# A helical minibinder against a peptidase M13 domain

A phenylalanine projecting from a loop marks one end of a largely helical site on the target, a peptidase M13 C-terminal domain-containing protein from Rhipicephalinae ticks. None of the binders described here has been made or assayed; all structures and effects on binding are predictions.

Target sequence: MTSSEIKSRRSSSSLRLRIDLLDDCLRRQQHQYGTSTSSDAASREDVIDLLALQVALRVFRQQAARGNKRFQLRGSKGANATYATDKLFFYEFALDRCEAYDEDYLQQRVQSGLRSPAPTLVNGALRNFPPFARAFNCSHDSRMRPKRVCKL

Starting 94-residue binder: MRFREILAKFIRLILKIAKAFTKIAPNKDTTKEEMVELLIKIINQAINPVEDDDDDDDDDNEEYAEFLKIAKKVLLEIFFGGDDDDDDFLDEIL

Modelled complex:
């Protein structure tokens, strides 16, 4: 078995463990803030949101840097355009996710007698994504900029 | 297409891919290469339109394919790290 094959198998097991640890971290943090849900249907949705944030922001910044005008601010030509769009990125993410959660989760959660989890899950993902706190200048150790963040 | 609509469609597509991958991959005892192949299959399925599209235009497929080319690279980097082995492996696949 080559060194590359050994590293490959360890990375696969590490990914599963990393995802499970991230999920546990997010659940403990929700409990700490008194916003925990008991829903099985919400399982891993905030993990998925956090992963999506990492991918989507990175691709968005890369597209803006390559001059893709669909991802640039209107009329912006300066080098600071990417930073200005981070706020817009986060506004759109939160709006889209609250609408999506309301449609799918509300039907399922109403049947289970649970409240809508959308604000809890969106904020849970965002507080564990440091670019959000930087874009909005959140105070250190505040609810949206905790001292310890959950990481993949 | 407006900036907001483009970003929302892109976010939804990435969420769809991530949801499918995180539901399947952690529950399997597979190699990294097998998990990369799974991610690529899920990405390809996500961008492959169903035959009954309204045919507003082909731009949706072309637009998503362009974004997904970059997203595939970023997803692999996030899930499988930035090790030197990973870079060589990703270049071979891409």
């Amino acid at each position: 078995m080559t060194s590359s094959e050994i590293k490959s198998r360890r990375s696969s097991s590490s990914l599963r463990l990393r995802i499970d640890l991230l999920d546990d971290c997010l659940r403990r943090q929700q409990h700490q803030y008194g916003t925990s849900t008991s829903s099985d249907a919400a399982s891993r949705e905030d993990v998925i949101d956090l992963l999506a944030l990492q991918v989507a922001l990175r691709v968005f910044r890369q597209q803006a840097a390559r001059g893709n005008k669909r991802f640039q601010l209107r009329g912006s030509k300066g080098a600071n355009a990417t930073y200005a769009t981070d706020k817009l990125f986060f506004y759109e993410f939160a709006l889209d996710r609250c609408e999506a959660y309301d449609e799918d989760y509300l039907q399922q959660r109403v049947q289970s007698g649970l409240r809508s989890p959308a604000p809890t899950l969106v904020n849970g993902a965002l507080r564990n994504f440091p670019p959000f706190a930087r874009a909005f200048n959140c105070s250190h150790d505040s609810r949206m900029r905790p001292k310890r963040v959950c990481k993949l | 297409m407006r900036f907001r609509e483009i970003l929302a469609k892109f976010i939804r597509l990435i969420l769809k891919i991530a949801k499918a991958f995180t539901k399947i991959a952690p529950n399997k005892d597979t190699t990294k290469e097998e998990m990369v192949e799974l991610l690529i299959k899920i990405i390809n399925q996500a961008i492959n339109p169903v035959e009954d599209d309204d045919d507003d235009d082909d731009d949706d497929n072309e637009e998503y394919a362009e974004f997904l080319k970059i997203a595939k690279k970023v997803l692999l980097e996030i899930f499988f790290g930035g090790d030197d082995d990973d870079d060589d492996f990703l270049d071979e696949i891409l």

Each design is compared with the parent, the best design up to that point. Changes always refer to binder residues, and their contact partners belong to the target.

## Helix 1 and its neighbors

The first design is L15I+F67I+A71V. Binder L15 lies against target I48, A52 and R97, F67 meets Q63 and F71, and A71 grazes V55 and V59. The combination is predicted to be neutral. The isoleucines give up I48 and F71, respectively, and V71 remains peripheral. These positions appear to accept some reshaping, and the parent is retained.

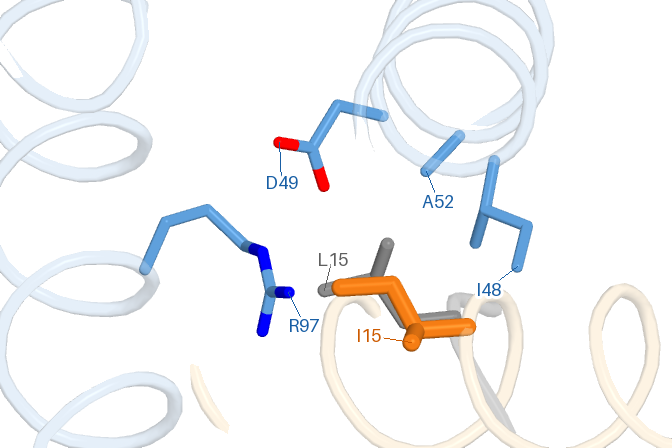
L15I near target I48, D49, A52 and R97, with the old side chain gray, the new one orange and target residues blue. Each close-up shows one of several predicted models, with close polar atoms joined by dashes; the description keeps to bonds found in a majority of the models.

In F3L+M35L+F67M, the outgoing F3 contacts target F60, F71 and L88, M35 contacts S12 and L15, and F67 contacts Q63 and F71. Predicted affinity increases, and this design becomes the parent. L3 sits against R70 and F71, L35 only brushes target L15, and M67 adds V59 to the phenylalanine's partners. Flexible methionine may fit this surface better than a ring, although no change is isolated.

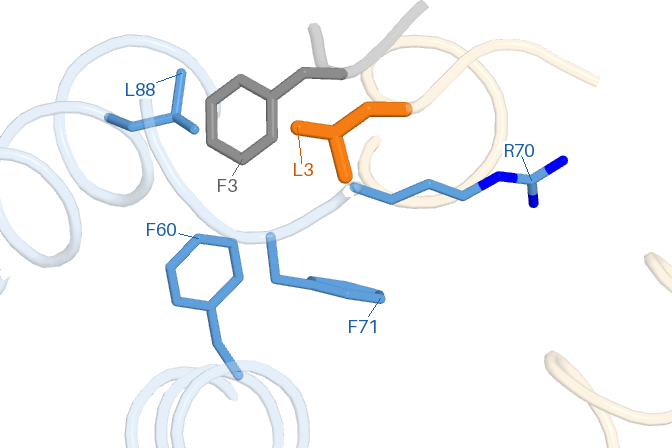
F3L with target F60, R70, F71 and L88.

P26V replaces a helix 1 proline that only skims target R16. It is predicted to strengthen binding and is carried forward. Valine reaches I19 and R44, plausibly burying its methyl groups against the isoleucine and the aliphatic stem of the arginine.

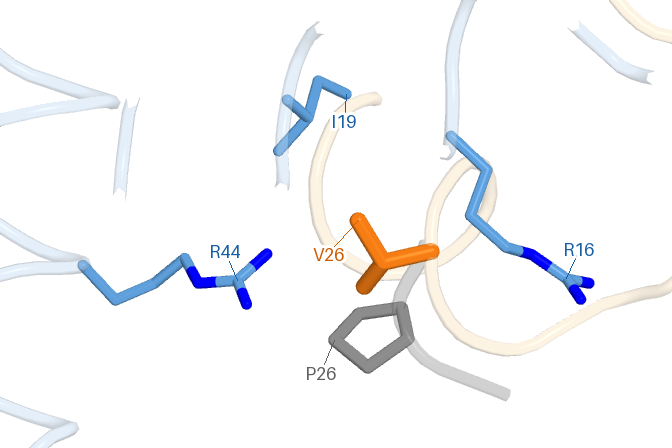
P26V with target R16, I19 and R44.

## Helix 3 and the flanking contacts

I6K+I43A+I78L alters I6, which touches target F71, I43, which has no stable partner, and I78, which contacts Q54 and hydrogen-bonds through its backbone to R18. The set is predicted to be tolerated, without displacing the parent. The binder moves, K6 disengages, A43 remains out of contact, and L78 rests only lightly near L51 and L152. Opposing effects could be hidden here.

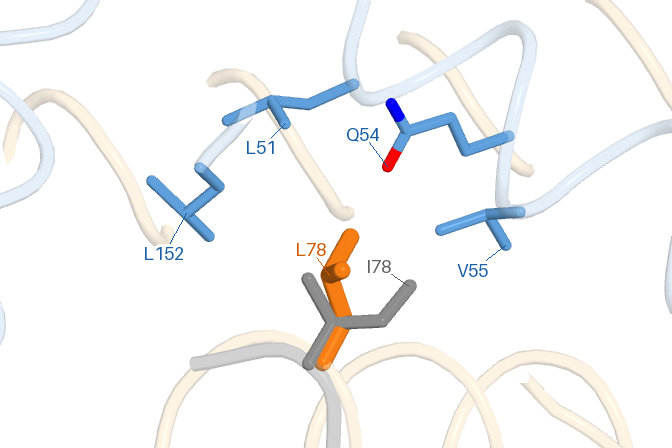
I78L with target L51, Q54, V55 and L152.

The next design is L7R+E66D+I78L. In the parent, L7 nestles among target F60, L88, F89 and E92, E66 grazes R66, and I78 meets R18 and Q54. This variant is predicted to bind more weakly. Salt bridges form from R7 to E92 and from D66 to R66, and L78 reaches L51 and L152, but the binder shifts and its L3 loses F71 and L88. Placing a charge in a largely nonpolar cluster is a likely cost.

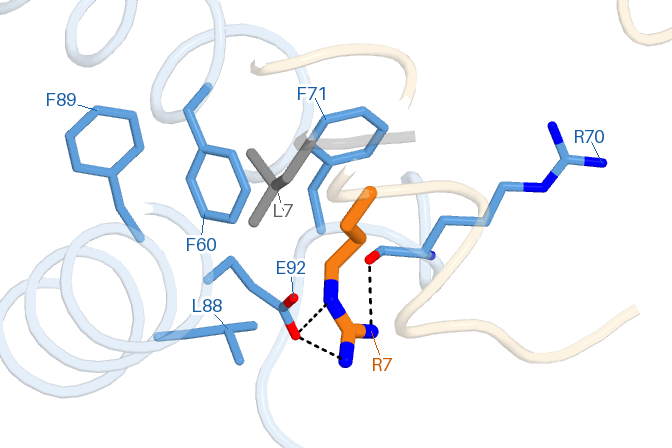
L7R with target F60, R70, F71, L88, F89 and E92.

T30G removes a loop side chain in marginal contact with target R10 and S13. Predicted affinity is essentially unchanged, and the parent stands. The glycine backbone hydrogen-bonds to S12, and the threonine side chain seems dispensable.

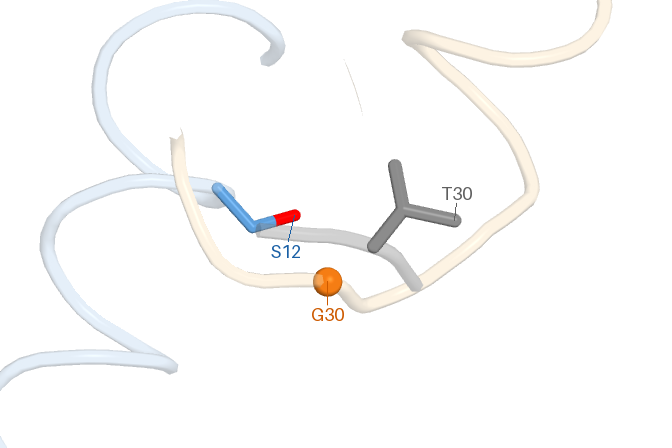
T30G beside target S12.

I11V+A71S+F79T involves I11, which lies against target F89, E92 and F93, and A71, which skims V55 and V59. F79 covers target L15, L51 and L152, with a backbone hydrogen bond to R18. The combination is predicted to be strongly deleterious. V11 trades F93 for F60 and S71 touches V59, while T79 keeps only a faint contact with target L15. Removing a large ring from this leucine patch is the most plausible cause, though it is not tested alone.

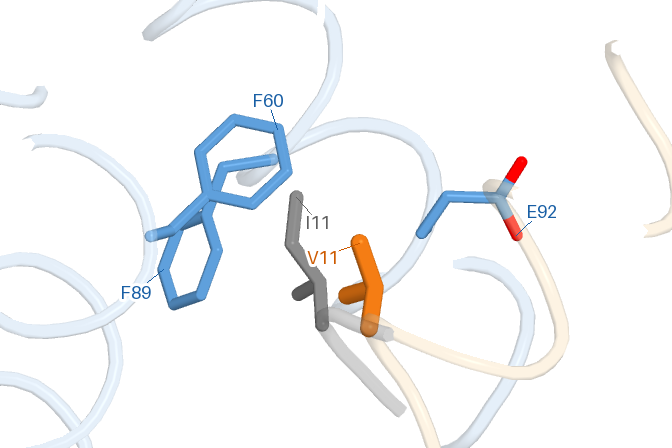
I11V with target F60, F89 and E92, the old binder overlaid on the new pose.

In V26M+M67Q+V74E, the original V26 contacts target I19 and R44, M67 contacts V59, Q63 and F71, and V74 contacts V55 and R58. Predicted affinity decreases. The binder repositions, M26 retains only I19, and neither Q67 nor E74 holds a stable contact. Making two nonpolar positions on helix 3 polar together may loosen its hold around V55 and V59.

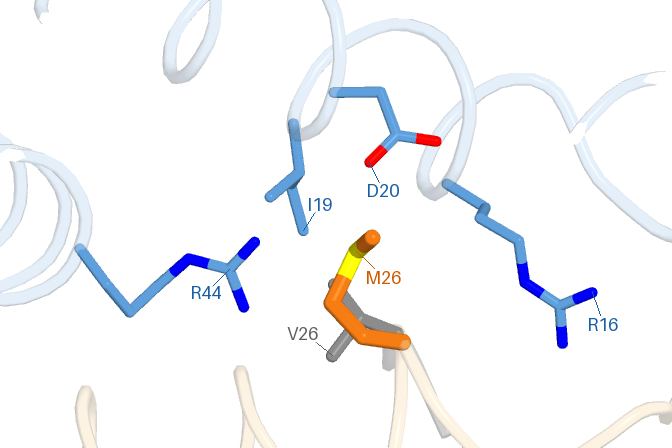
V26M with target R16, I19, D20 and R44.

## The periphery and the central helical face

T31D+D86Y+L90N changes a loop residue and two helix 4 residues, none in lasting contact with the target. The predicted effect is neutral, so the parent stays. The replacements also make no stable contact, which probably explains the indifference.

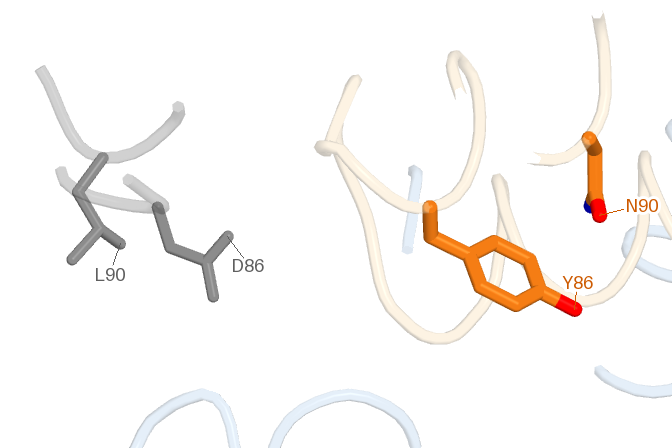
D86Y and L90N, with the old binder overlaid on the new pose and no target residue close enough to draw.

For L15F+I70F+E77G, binder L15 starts against target D49, A52 and F93, I70 against V59 and Q62, and E77 in a salt bridge with R58. The changes are predicted to be tolerated but are not kept. In an altered pose, F15 spans A52, L53, A56 and F93, F70 meets Q62, Q63 and R66, and G77 is disengaged. New aromatic packing may offset the lost salt bridge.

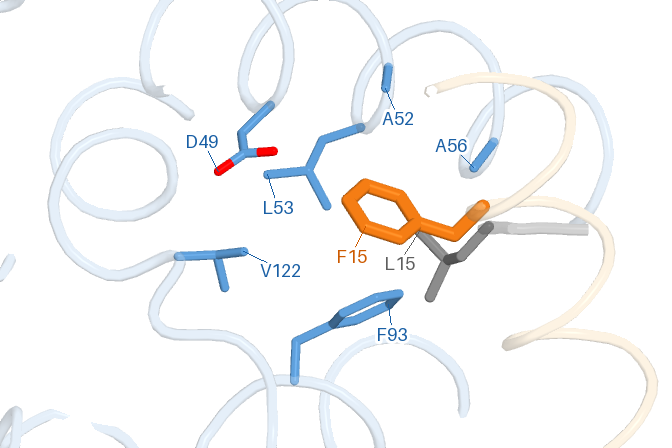
L15F with target D49, A52, L53, A56, F93 and V122, the old binder overlaid on the new pose.

A25W enlarges an alanine that touches target L15. No appreciable change in binding is predicted, and the parent is retained. The tryptophan finds no steady partner, and the binder resettles, exchanging contacts along helix 1. Its bulk apparently adds nothing.

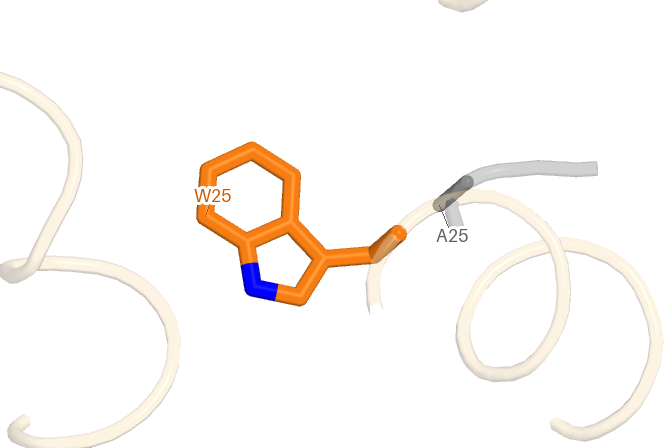
A25W, with the old binder overlaid on the new pose and no target residue close enough to draw.

## The surface around target L51 and V55

I78A shortens the residue that contacts target Q54 and forms a backbone hydrogen bond to R18. The change is predicted to be damaging. The binder slides, leaving A78 only glancing contacts with R58, V59 and Q62. A methyl group is probably too short to hold this end of helix 3 in place.

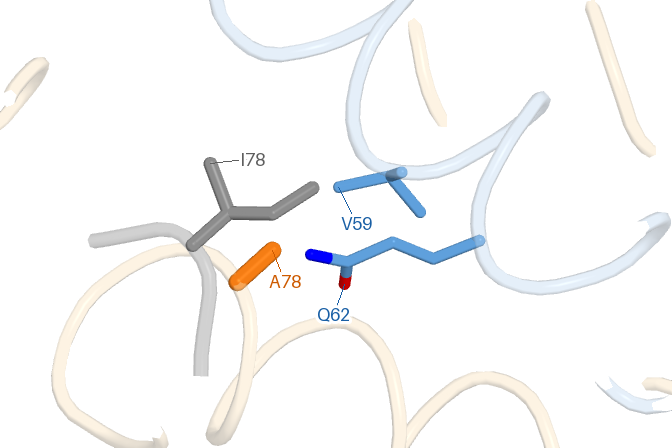
I78A with target V59 and Q62, the old binder overlaid on the new pose.

I78L alone replaces the same isoleucine beside target R18 and Q54. This design is predicted to bind more tightly and becomes the parent. Leucine engages L51 and L152, perhaps because branching farther from the backbone improves its reach. The earlier designs containing I78L thus appear to have been held back by their other changes.

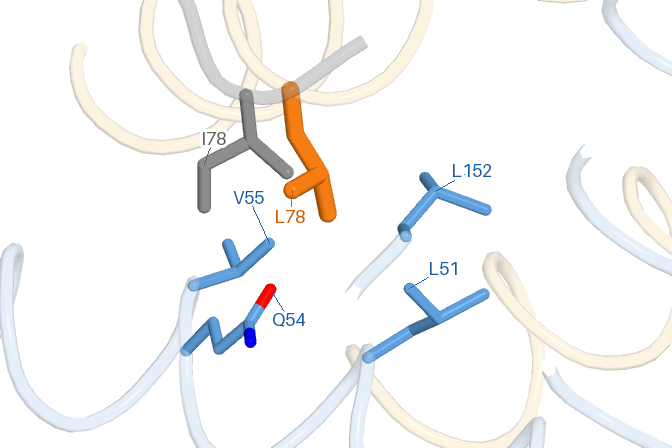
I78L with target L51, Q54, V55 and L152.

A18T replaces a helix 1 alanine that just reaches target I48. Predicted affinity holds steady, and the parent is kept. Threonine settles against I48 and L51, but binder T22 loses its own contact with I48, so the gain and loss may cancel.

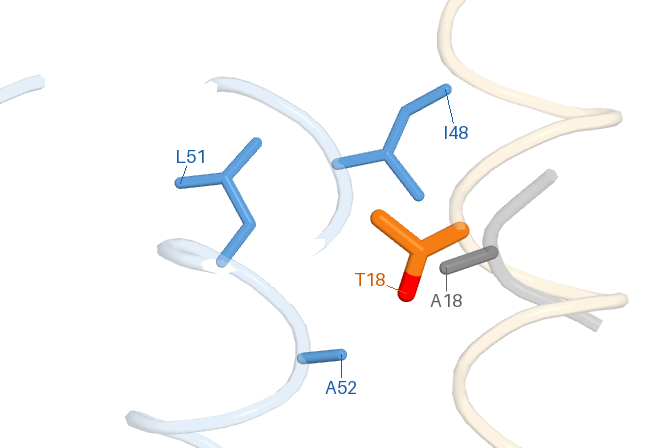
A18T with target I48, L51 and A52.

I11V+R12Q+L78K alters I11, against target F89, E92 and F93, R12, salt-bridged to D96, and L78, against L51 and L152. It is predicted to be neutral and is not adopted. V11 keeps F93, and Q12 hydrogen-bonds to the G113 backbone. K78 preserves the leucine's partners and hydrogen-bonds to Q54, suggesting that its long aliphatic stem can stand in for leucine. Valine's acceptance at position 11 also strengthens the suspicion that F79T caused the earlier large loss.

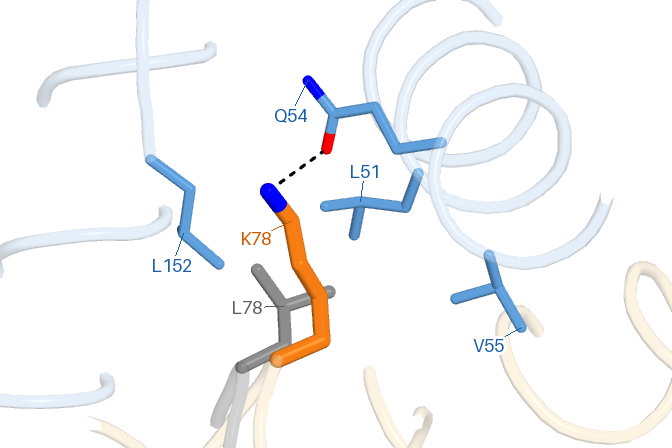
L78K with target L51, Q54, V55 and L152.

In K19I+T22I+V74E, the parent's K19 pairs with target E45 and touches I48, T22 meets I19 and I48, and V74 rests on V55 and R58. The set is predicted to be tolerated, leaving the parent in place. The binder shifts, bringing its I19 against R97 and I22 against I48, L51 and A52. E74 forms a salt bridge with R58 and a hydrogen bond to Q62. Glutamate thus seems acceptable here when it finds polar partners, which it lacked alongside V26M and M67Q.

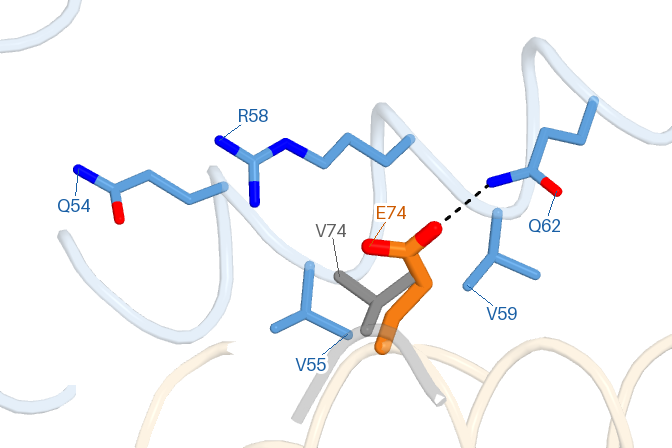
V74E with target Q54, V55, R58, V59 and Q62.

## The resulting interface

The best design overall carries F3L+P26V+M35L+F67M+I78L. It is predicted to bind far more tightly than the starting binder, and its interface is modelled with confidence.

Final sequence: MRLREILAKFIRLILKIAKAFTKIAVNKDTTKEELVELLIKIINQAINPVEDDDDDDDDDNEEYAEMLKIAKKVLLELFFGGDDDDDDFLDEIL

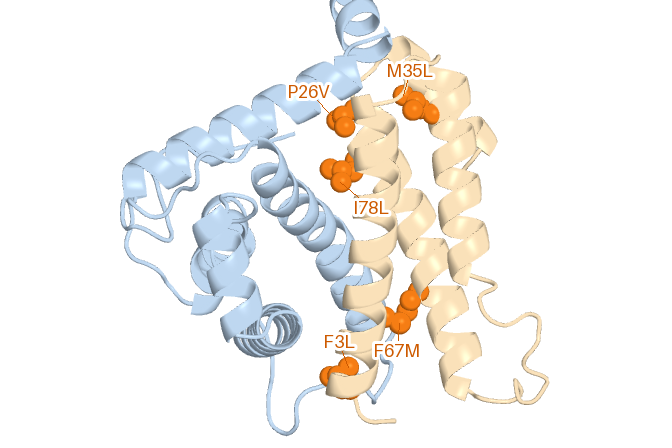
The whole final complex, with the target pale blue, the binder pale orange and side chains that differ from the start as orange spheres.

The predictions favor nonpolar faces on binder helices 1 and 3. On helix 1, L3, L7 and I11 cover the target cluster of F60, F71, L88, F89 and F93, while F10, I14 and L15 follow the stretch from A52 to V59. Valine is preferred to proline at position 26, beside target I19 and R44. On helix 3, M67 suits the surface formed by V59, Q63 and F71. Position 78 needs enough length to reach L51 and L152, with leucine favored and lysine tolerated, and position 79 appears to need a large hydrophobic group over target L15 and L51.

Salt bridges to target E45, R66, R70, E92 and D96 border this core, but those to E45 and D96 can be given up in combinations predicted to be neutral. Changes away from the interface offer no predicted gain. The models argue against alanine at 78 and, on the less direct evidence of combined changes, against a charge at 7, a small polar residue at 79, and polar residues at 67 and 74 together.